The site on this target, a TrmB N-terminal domain-containing transcription regulator from Lachnospiraceae, poses a problem of mixed chemistry. Its helices present hydrophobic side chains among lysines, an arginine and acidic residues, so a binder has to cover the nonpolar surface without stranding charges away from water or a partner.

Target sequence: MEDKIKNQIDIINNKIKELNSLYHIAANRSGISDGEIGIWSVLLRPKEEYSQQDLSELLSLPKQTVNSIISGLTKKGFVYLKHVSGTRNRKVICLTEEGLKYGTNHVKWIFDAEESVLEQTDLK

Starting minibinder, 63 residues: EKYKLSEKGRKKADEFKEEAKEISSDIAKAVSKGKSKEEIIEFLFNMLIFIVWLIVLLEEILQ

Structure prediction before any mutation:
Amino acid sequence: MEDKIKNQIDIINNKIKELNSLYHIAANRSGISDGEIGIWSVLLRPKEEYSQQDLSELLSLPKQTVNSIISGLTKKGFVYLKHVSGTRNRKVICLTEEGLKYGTNHVKWIFDAEESVLEQTDLK
Amino acid sequence: EKYKLSEKGRKKADEFKEEAKEISSDIAKAVSKGKSKEEIIEFLFNMLIFIVWLIVLLEEILQ
């Protein structure tokens, strides 16, 4: 019985490893790092503006990790920081025109695939 | 939106459904704490099915 449960856990872990390997390949095809996948999933949402703190909370990523990724995207010309009027220190991350074009043309397909699977598997 | 599994991919994903039921049941029996066994089984089953379908779809796209 205990050996059967350990075997089932091993199956789950191996499926997760397979999936992670495919996400790594997908990220490479999209020209982004693995860590950027989650960031892009949020940045491509229409009409929403998020701070780095918001991303850290949403994605359960350390603030340092988010800052490093956003810094890289800024250097690539894909994002910029905008001060939120009426606040002391809140800055939100905005896609540049080039960032939106890049995300839509090269990255969004990953999230479209996820949505298609959700629709087909009734995971709710 | 336009990504759907091929017929071969769908058959492969569907073949996993019976294995996913067994996995979900075995894990739920071992960890039934704070939730009903059936809630745990349903959650694990749906998660495993999602993972396998996504694996198959990504493999098809990335080939």

All structures and binding outcomes here are computed, and none is measured.

At the start, binder helix 1 lies against target K4 through K15. Helix 2 spans two target stretches, one bearing L19, L22 and R29, the other W109, V117 and L123. Each trial makes substitutions in the template, meaning the best design so far.

## Trial 1: an aspartate and an isoleucine

Given D26->H/I55->L, the variant is expected to fall short of the template in binding. In the template, helix 1's D26 forms a salt bridge with target K4 and a hydrogen bond to Q8, while helix 2's I55 rests against target K15, L19 and L22. The variant cannot be placed reliably, so the lost charge pair is only a possible cause. Neither substitution is kept.

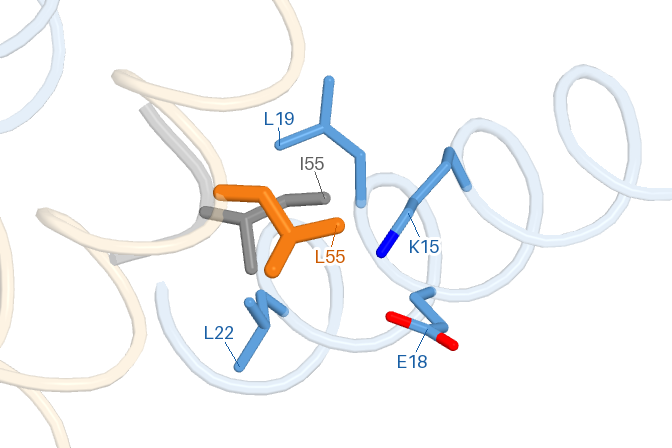
I55->L beside target K15, E18, L19 and L22, with the old side chain gray, the new one orange and target residues blue. Throughout, dashed lines are the polar contacts of just the one model drawn; the text follows the consensus of the predictions, so the two can differ.

## Trial 2: serines in the loops

For predicted binding, E1->S/K33->S is beneficial. Binder E1 only grazes target S116, whereas S1 contacts S116 and E119, with a backbone hydrogen bond to the latter. Neighboring binder K2 gains a salt bridge to target D112. Position 33 makes no lasting contact either way. Removing a negative charge near target acids plausibly helps, though it is not tested alone. This variant becomes the template.

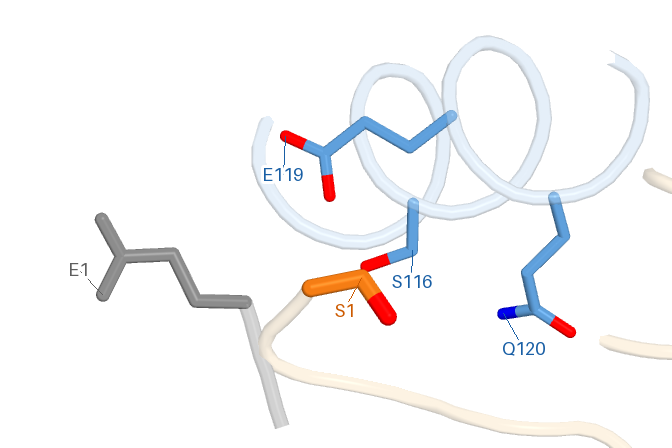
E1->S with target S116, E119 and Q120.

## Trial 3: an isoleucine on each helix

According to the prediction, I27->Y/I61->L makes the binder no better or worse at holding the target. On helix 1, Y27 gives up isoleucine's contact with target Q8, suggesting that this contact is dispensable. Near the end of helix 2, L61 meets target W109 as I61 does. The template stays.

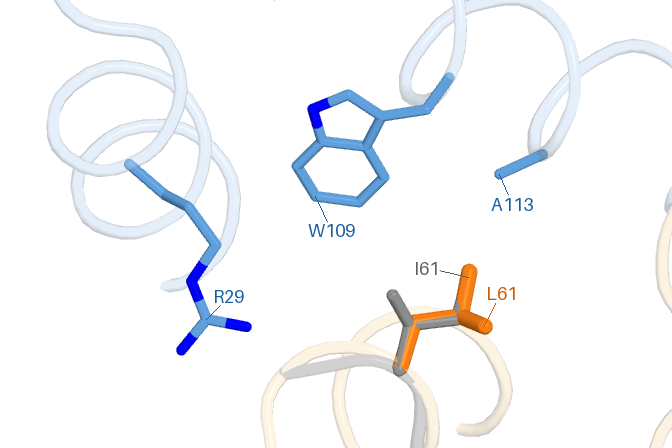
I61->L with target R29, W109 and A113.

## Trial 4: adjacent turns of helix 2

The modelled interaction of the I49->H/W53->Y variant loses strength against the template. Binder H49 still meets target T121, and Y53 retains tryptophan's target partners V117, Q120 and T121. Contacts lapse elsewhere, including binder F50's with target E114. The more polar replacements may fit less well, but their own contacts do not explain the loss. Both are dropped.

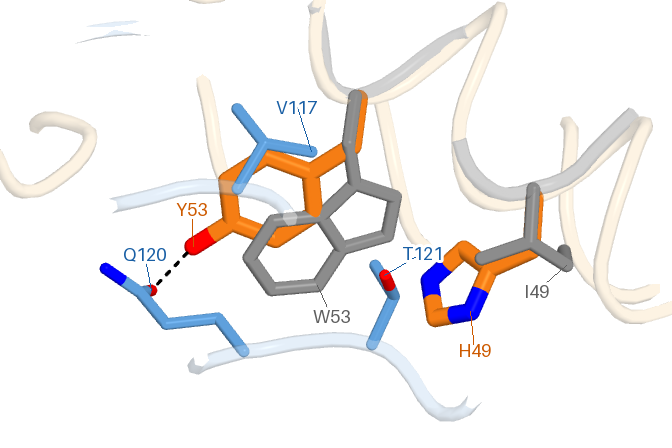
I49->H/W53->Y with target V117, Q120 and T121.

## Trial 5: hydrophobic residues of helix 2

Given F50->M/L62->W, binding is expected to fall far short of the template's. Binder F50 covers target E114, V117, L118 and L123, and binder L62 nestles among target I25, A26, R29 and W109. The variant has no dependable placement. Tryptophan may crowd the leucine's niche, or methionine may replace the flat ring poorly. The template is unchanged.

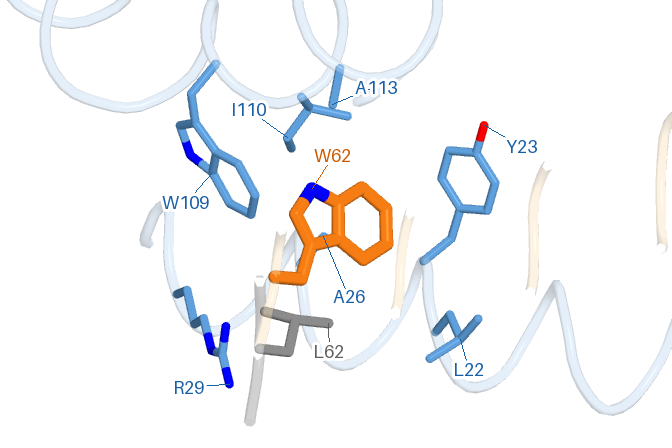
L62->W with target L22, A26, R29 and W109 among the residues shown.

## Trial 6: a lysine and a tryptophan

K17->R/W53->A is computed to benefit binding. The binder shifts, and on helix 1, where K17 has no stable partner, R17 reaches target Y23 and I37 and pairs with E114. Binder R10 gains salt bridges to target E114 and E115. On helix 2, A53 surrenders most of tryptophan's packing, and binder S1 and K2 lose contacts too. The new charge pairs may compensate, or the smaller side chain may allow better seating. Both substitutions enter the template.

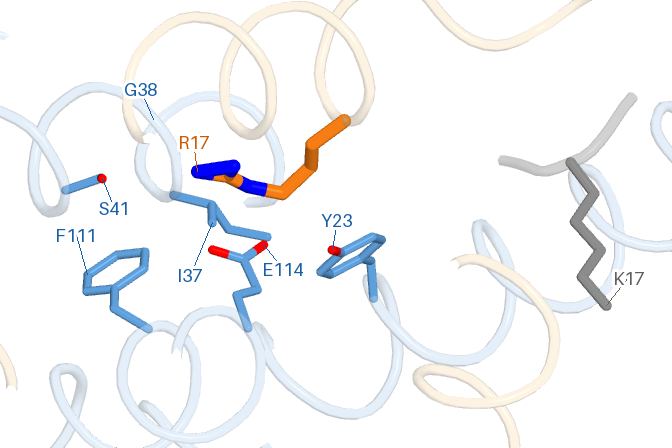
K17->R, with the old binder laid onto the new pose, near target Y23, I37 and E114.

## Trial 7: a methionine and an isoleucine

The prediction is that M47->Q/I61->L makes the binder worse at holding the target. On helix 2, M47 touches target I12, a contact that Q47 lacks. Binder L61 keeps target W109 and adds a backbone hydrogen bond to R29. A polar amide probably suits that isoleucine less than methionine does, although the pair leaves this unproven. Neither is retained.

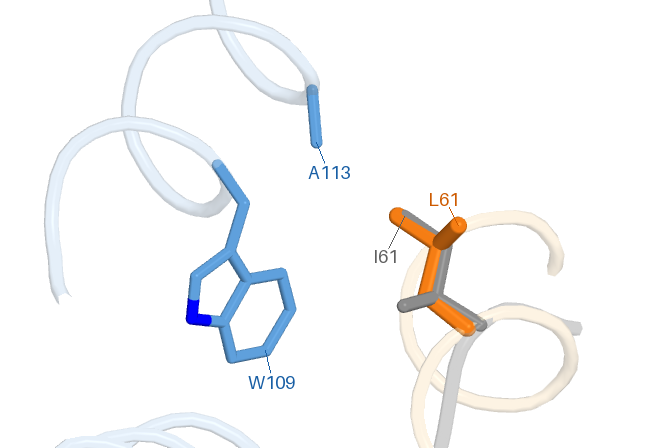
I61->L beside target W109 and A113.

## Trial 8: neighbors on helix 2

With I49->V/F50->Y, the predicted interaction loses a great deal of strength. Binder position 49 only brushes target T121 before and after. Binder Y50 keeps target V117 and L118 but loses L123, and the binder moves, breaking its R10 salt bridges. The added hydroxyl may be awkward among nonpolar residues in this pose. The template stands.

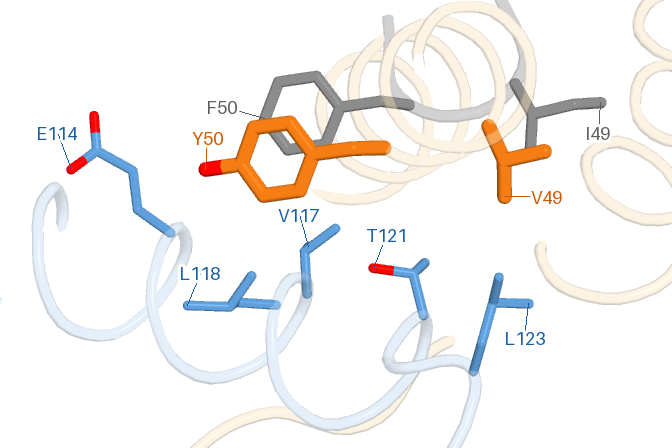
I49->V/F50->Y with target V117, L118, T121 and L123.

## Trial 9: two starting residues revisited

Given S1->E/R17->K, the variant is expected to bind less well than the template. Binder E1 loses serine's faint contact with target E119, and K17 holds none of arginine's target partners, Y23, I37 and E114. The pose changes and binder R10's salt bridges disappear. Positive charge alone seems insufficient to reproduce arginine's contacts, though the restored acid may also cost something. Binder S1 and R17 stay.

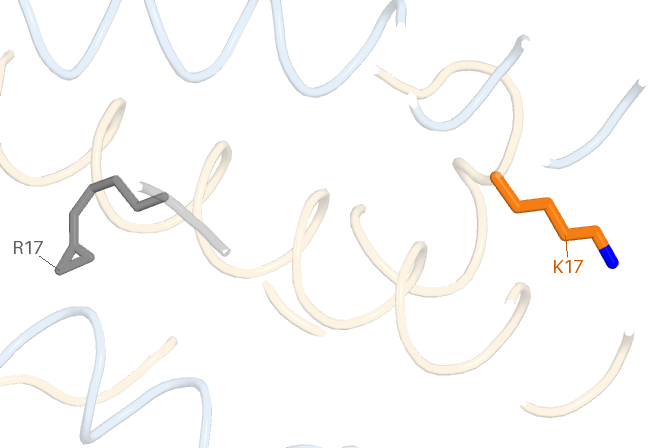
R17->K, with the old binder laid onto the new pose and no target residue near enough to draw.

## Trial 10: aromatics in loop and helix

For computed binding, L5->F/F50->Y is harmful. In the binder's opening loop, L5 lies against target E115 and L118, whereas F5 meets target Q120 in a shifted pose. Binder Y50 again lacks target L123. Binder S1 regains contacts while R10 loses its salt bridges, and this rearrangement cannot be assigned to either substitution. Both are discarded.

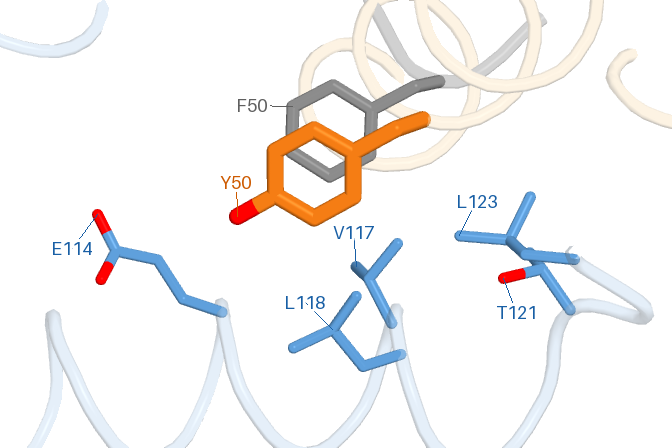
F50->Y with target E114, V117, L118 and L123.

## Trial 11: a larger and a smaller side chain

According to the prediction, L5->F/I49->V weakens the binder's hold. Binder F5 again moves to target Q120, now with a backbone hydrogen bond, and V49 picks up target L123. Binder R10's salt bridges are lost once more. The same shift in both F5 variants suggests that the ring fits poorly where leucine sits. The template remains.

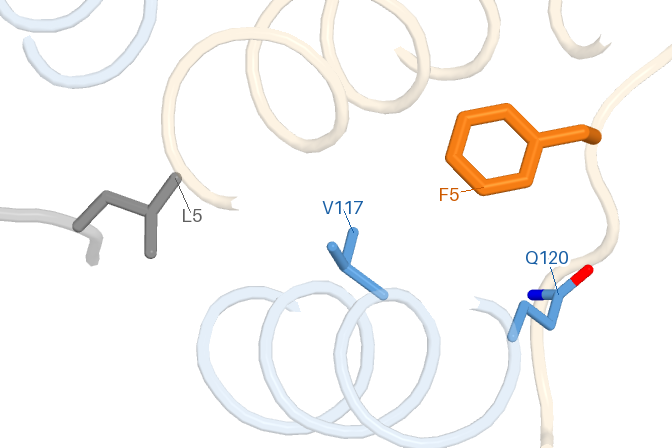
L5->F, with the old binder laid onto the new pose, beside target V117 and Q120.

## Trial 12: a charge reversal and an isomer

The modelled interaction of the E7->K/I61->L variant is weaker than the template's. Helix 1's E7 sits near target E48, so lysine might turn repulsion into attraction, yet K7 finds no lasting partner. Binder L61 stays on target W109. The binder repositions, losing the R10 salt bridges and its K12 contact with target K124, which may outweigh any relief. Neither substitution carries forward.

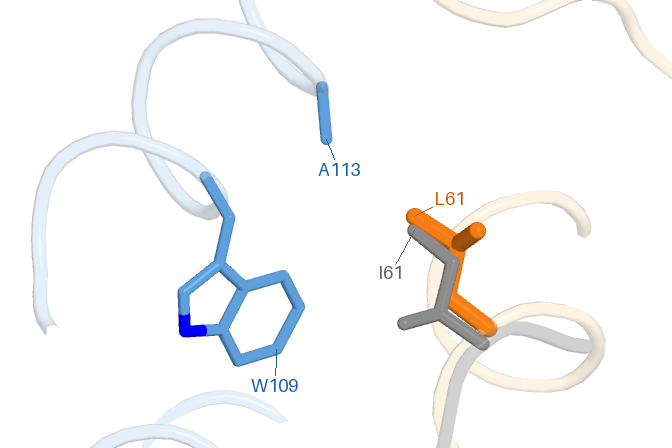
I61->L near target W109 and A113.

## Trial 13: both ends of helix 2

Given S36->E/I61->L, the variant is expected to far surpass the template in binding. Neither S36 nor E36 on the binder steadily touches the target. Binder L61 keeps target W109 and adds a backbone hydrogen bond to R29. As the pose shifts, binder S1 returns to target S116 and E119, binder E7 leaves target E48, and binder R10's salt bridges go.

These contacts do not explain so large a gain. I61->L also appears in neutral and losing variants, and similar shifts accompany earlier losses, so the R10 bridges cannot alone decide the outcome. The pair joins the template.

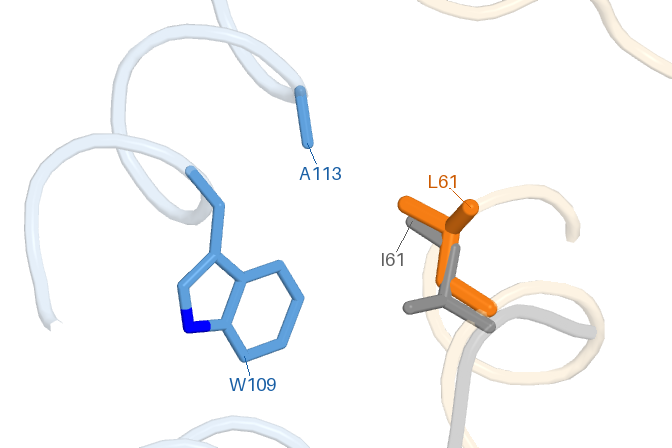
I61->L with target W109 and A113.

## Trial 14: aromatics on helix 1

For predicted binding, E19->W/E22->Y is very harmful. Binder W19 settles against target I11, which E19 scarcely reaches. Binder Y22, however, exchanges a salt bridge with target K4 for a glancing contact with Q8. Extra nonpolar contact apparently does not repay the removal of these acids. The template keeps both glutamates.

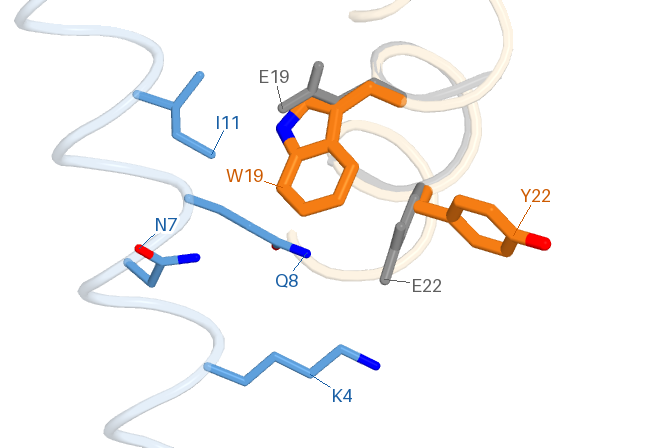
E19->W/E22->Y with target K4, N7, Q8 and I11.

## Trial 15: an arginine and an asparagine

According to the prediction, R17->Y/N46->D leaves the binder's hold about the same. In the current pose, binder R17 only skims target D122 and K124, so little seems lost when Y17 makes no stable contact. On helix 2, D46 meets target L123 just as the similarly shaped asparagine does. The template is unchanged.

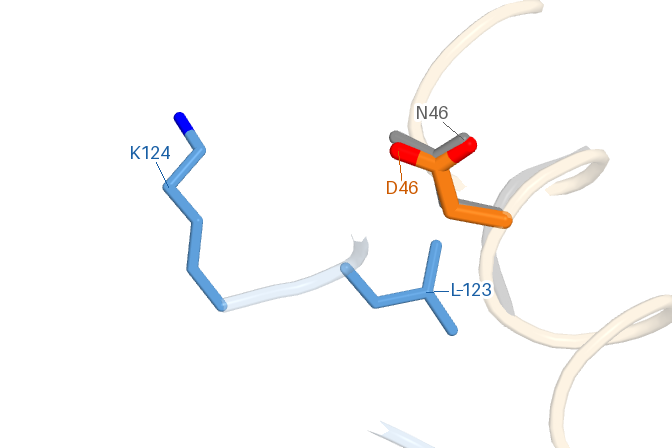
N46->D with target L123 and K124.

## Trial 16: polar groups on helix 2

The computed interaction of the F50->Y/L54->K variant keeps roughly the template's strength. Binder Y50 retains target V117 and L118, and this template's F50 has no steady contact with target L123 to lose, perhaps explaining the tolerance. Binder K54 loses target E114 but keeps L19 and V117 and hydrogen bonds to Y23. Its long carbon chain plausibly stands in for leucine. The pair is not adopted.

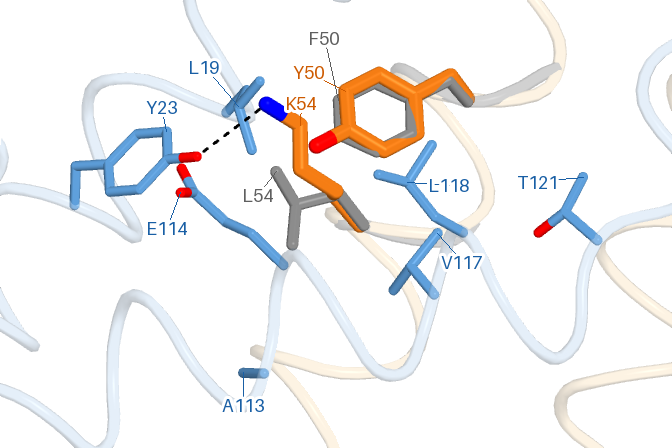
F50->Y/L54->K with target L19, Y23, V117 and L118.

## Trial 17: a ring and an amide

Given E19->F/L54->N, the variant is expected to bind far less well than the template. Binder F19 leans on target I11, but N54 keeps only target V117, losing L19 and E114. Binder F16, I23 and I27 also shed contacts. Short, polar asparagine probably cannot span the gap that leucine and lysine fill, though an aromatic at binder position 19 is also suspect, having featured in both this large loss and trial 14. The template stays.

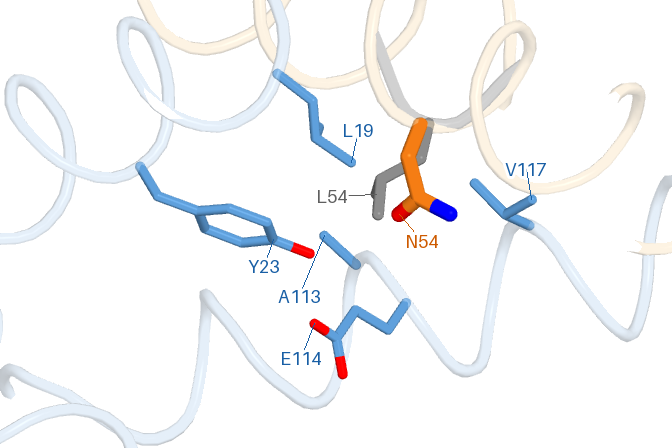
L54->N with target L19, Y23, E114 and V117.

## What the target asks of a binder

The best design overall comes from trial 13. It carries E1->S/K17->R/K33->S/S36->E/W53->A/I61->L and is predicted to bind far better than the start, with a confidently modelled interface.

Final sequence: SKYKLSEKGRKKADEFREEAKEISSDIAKAVSSGKEKEEIIEFLFNMLIFIVALIVLLEELLQ

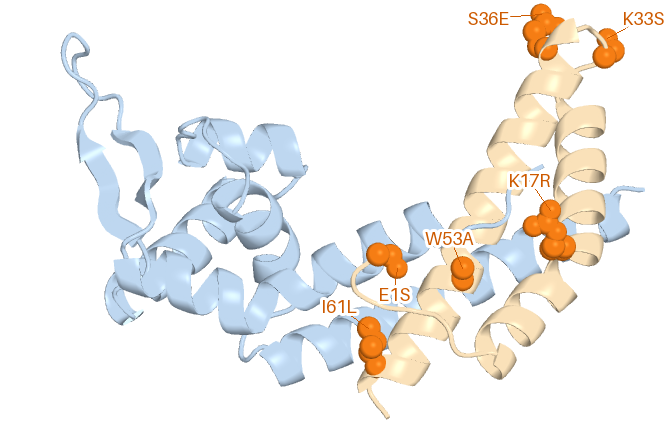
The final complex, with the target pale blue, the binder pale orange and side chains that differ from the start as orange spheres.

The predictions favor a hydrophobic face on helix 2: F50 against target V117 and L118, L54 between target L19 and V117, I55 and L58 on target L22, and L61 and L62 on target W109, with backbone hydrogen bonds to target R29. Binder position 54 appears to need nonpolar reach, whereas 53 can be small.

Around that face, they favor complementary polar groups. Binder E22 and D26 pair with target K4, beside binder I23 on target I11 and I12. A small, neutral first residue suits the binder's opening loop, which hydrogen bonds along target S116, E119 and Q120 while binder K2 pairs with target D112. Binder E36 and L61 are favored as a pair, for reasons the contacts leave open.

Because every trial changes two residues, the cautions are inferences. The predictions argue against removing the binder acids facing target K4, and against aromatics at binder positions 5 and 19, amides at 47 and 54, and tryptophan at 62. Phenylalanine is the safest choice at 50, where tolerance of tyrosine seems to depend on the pose and the accompanying substitution.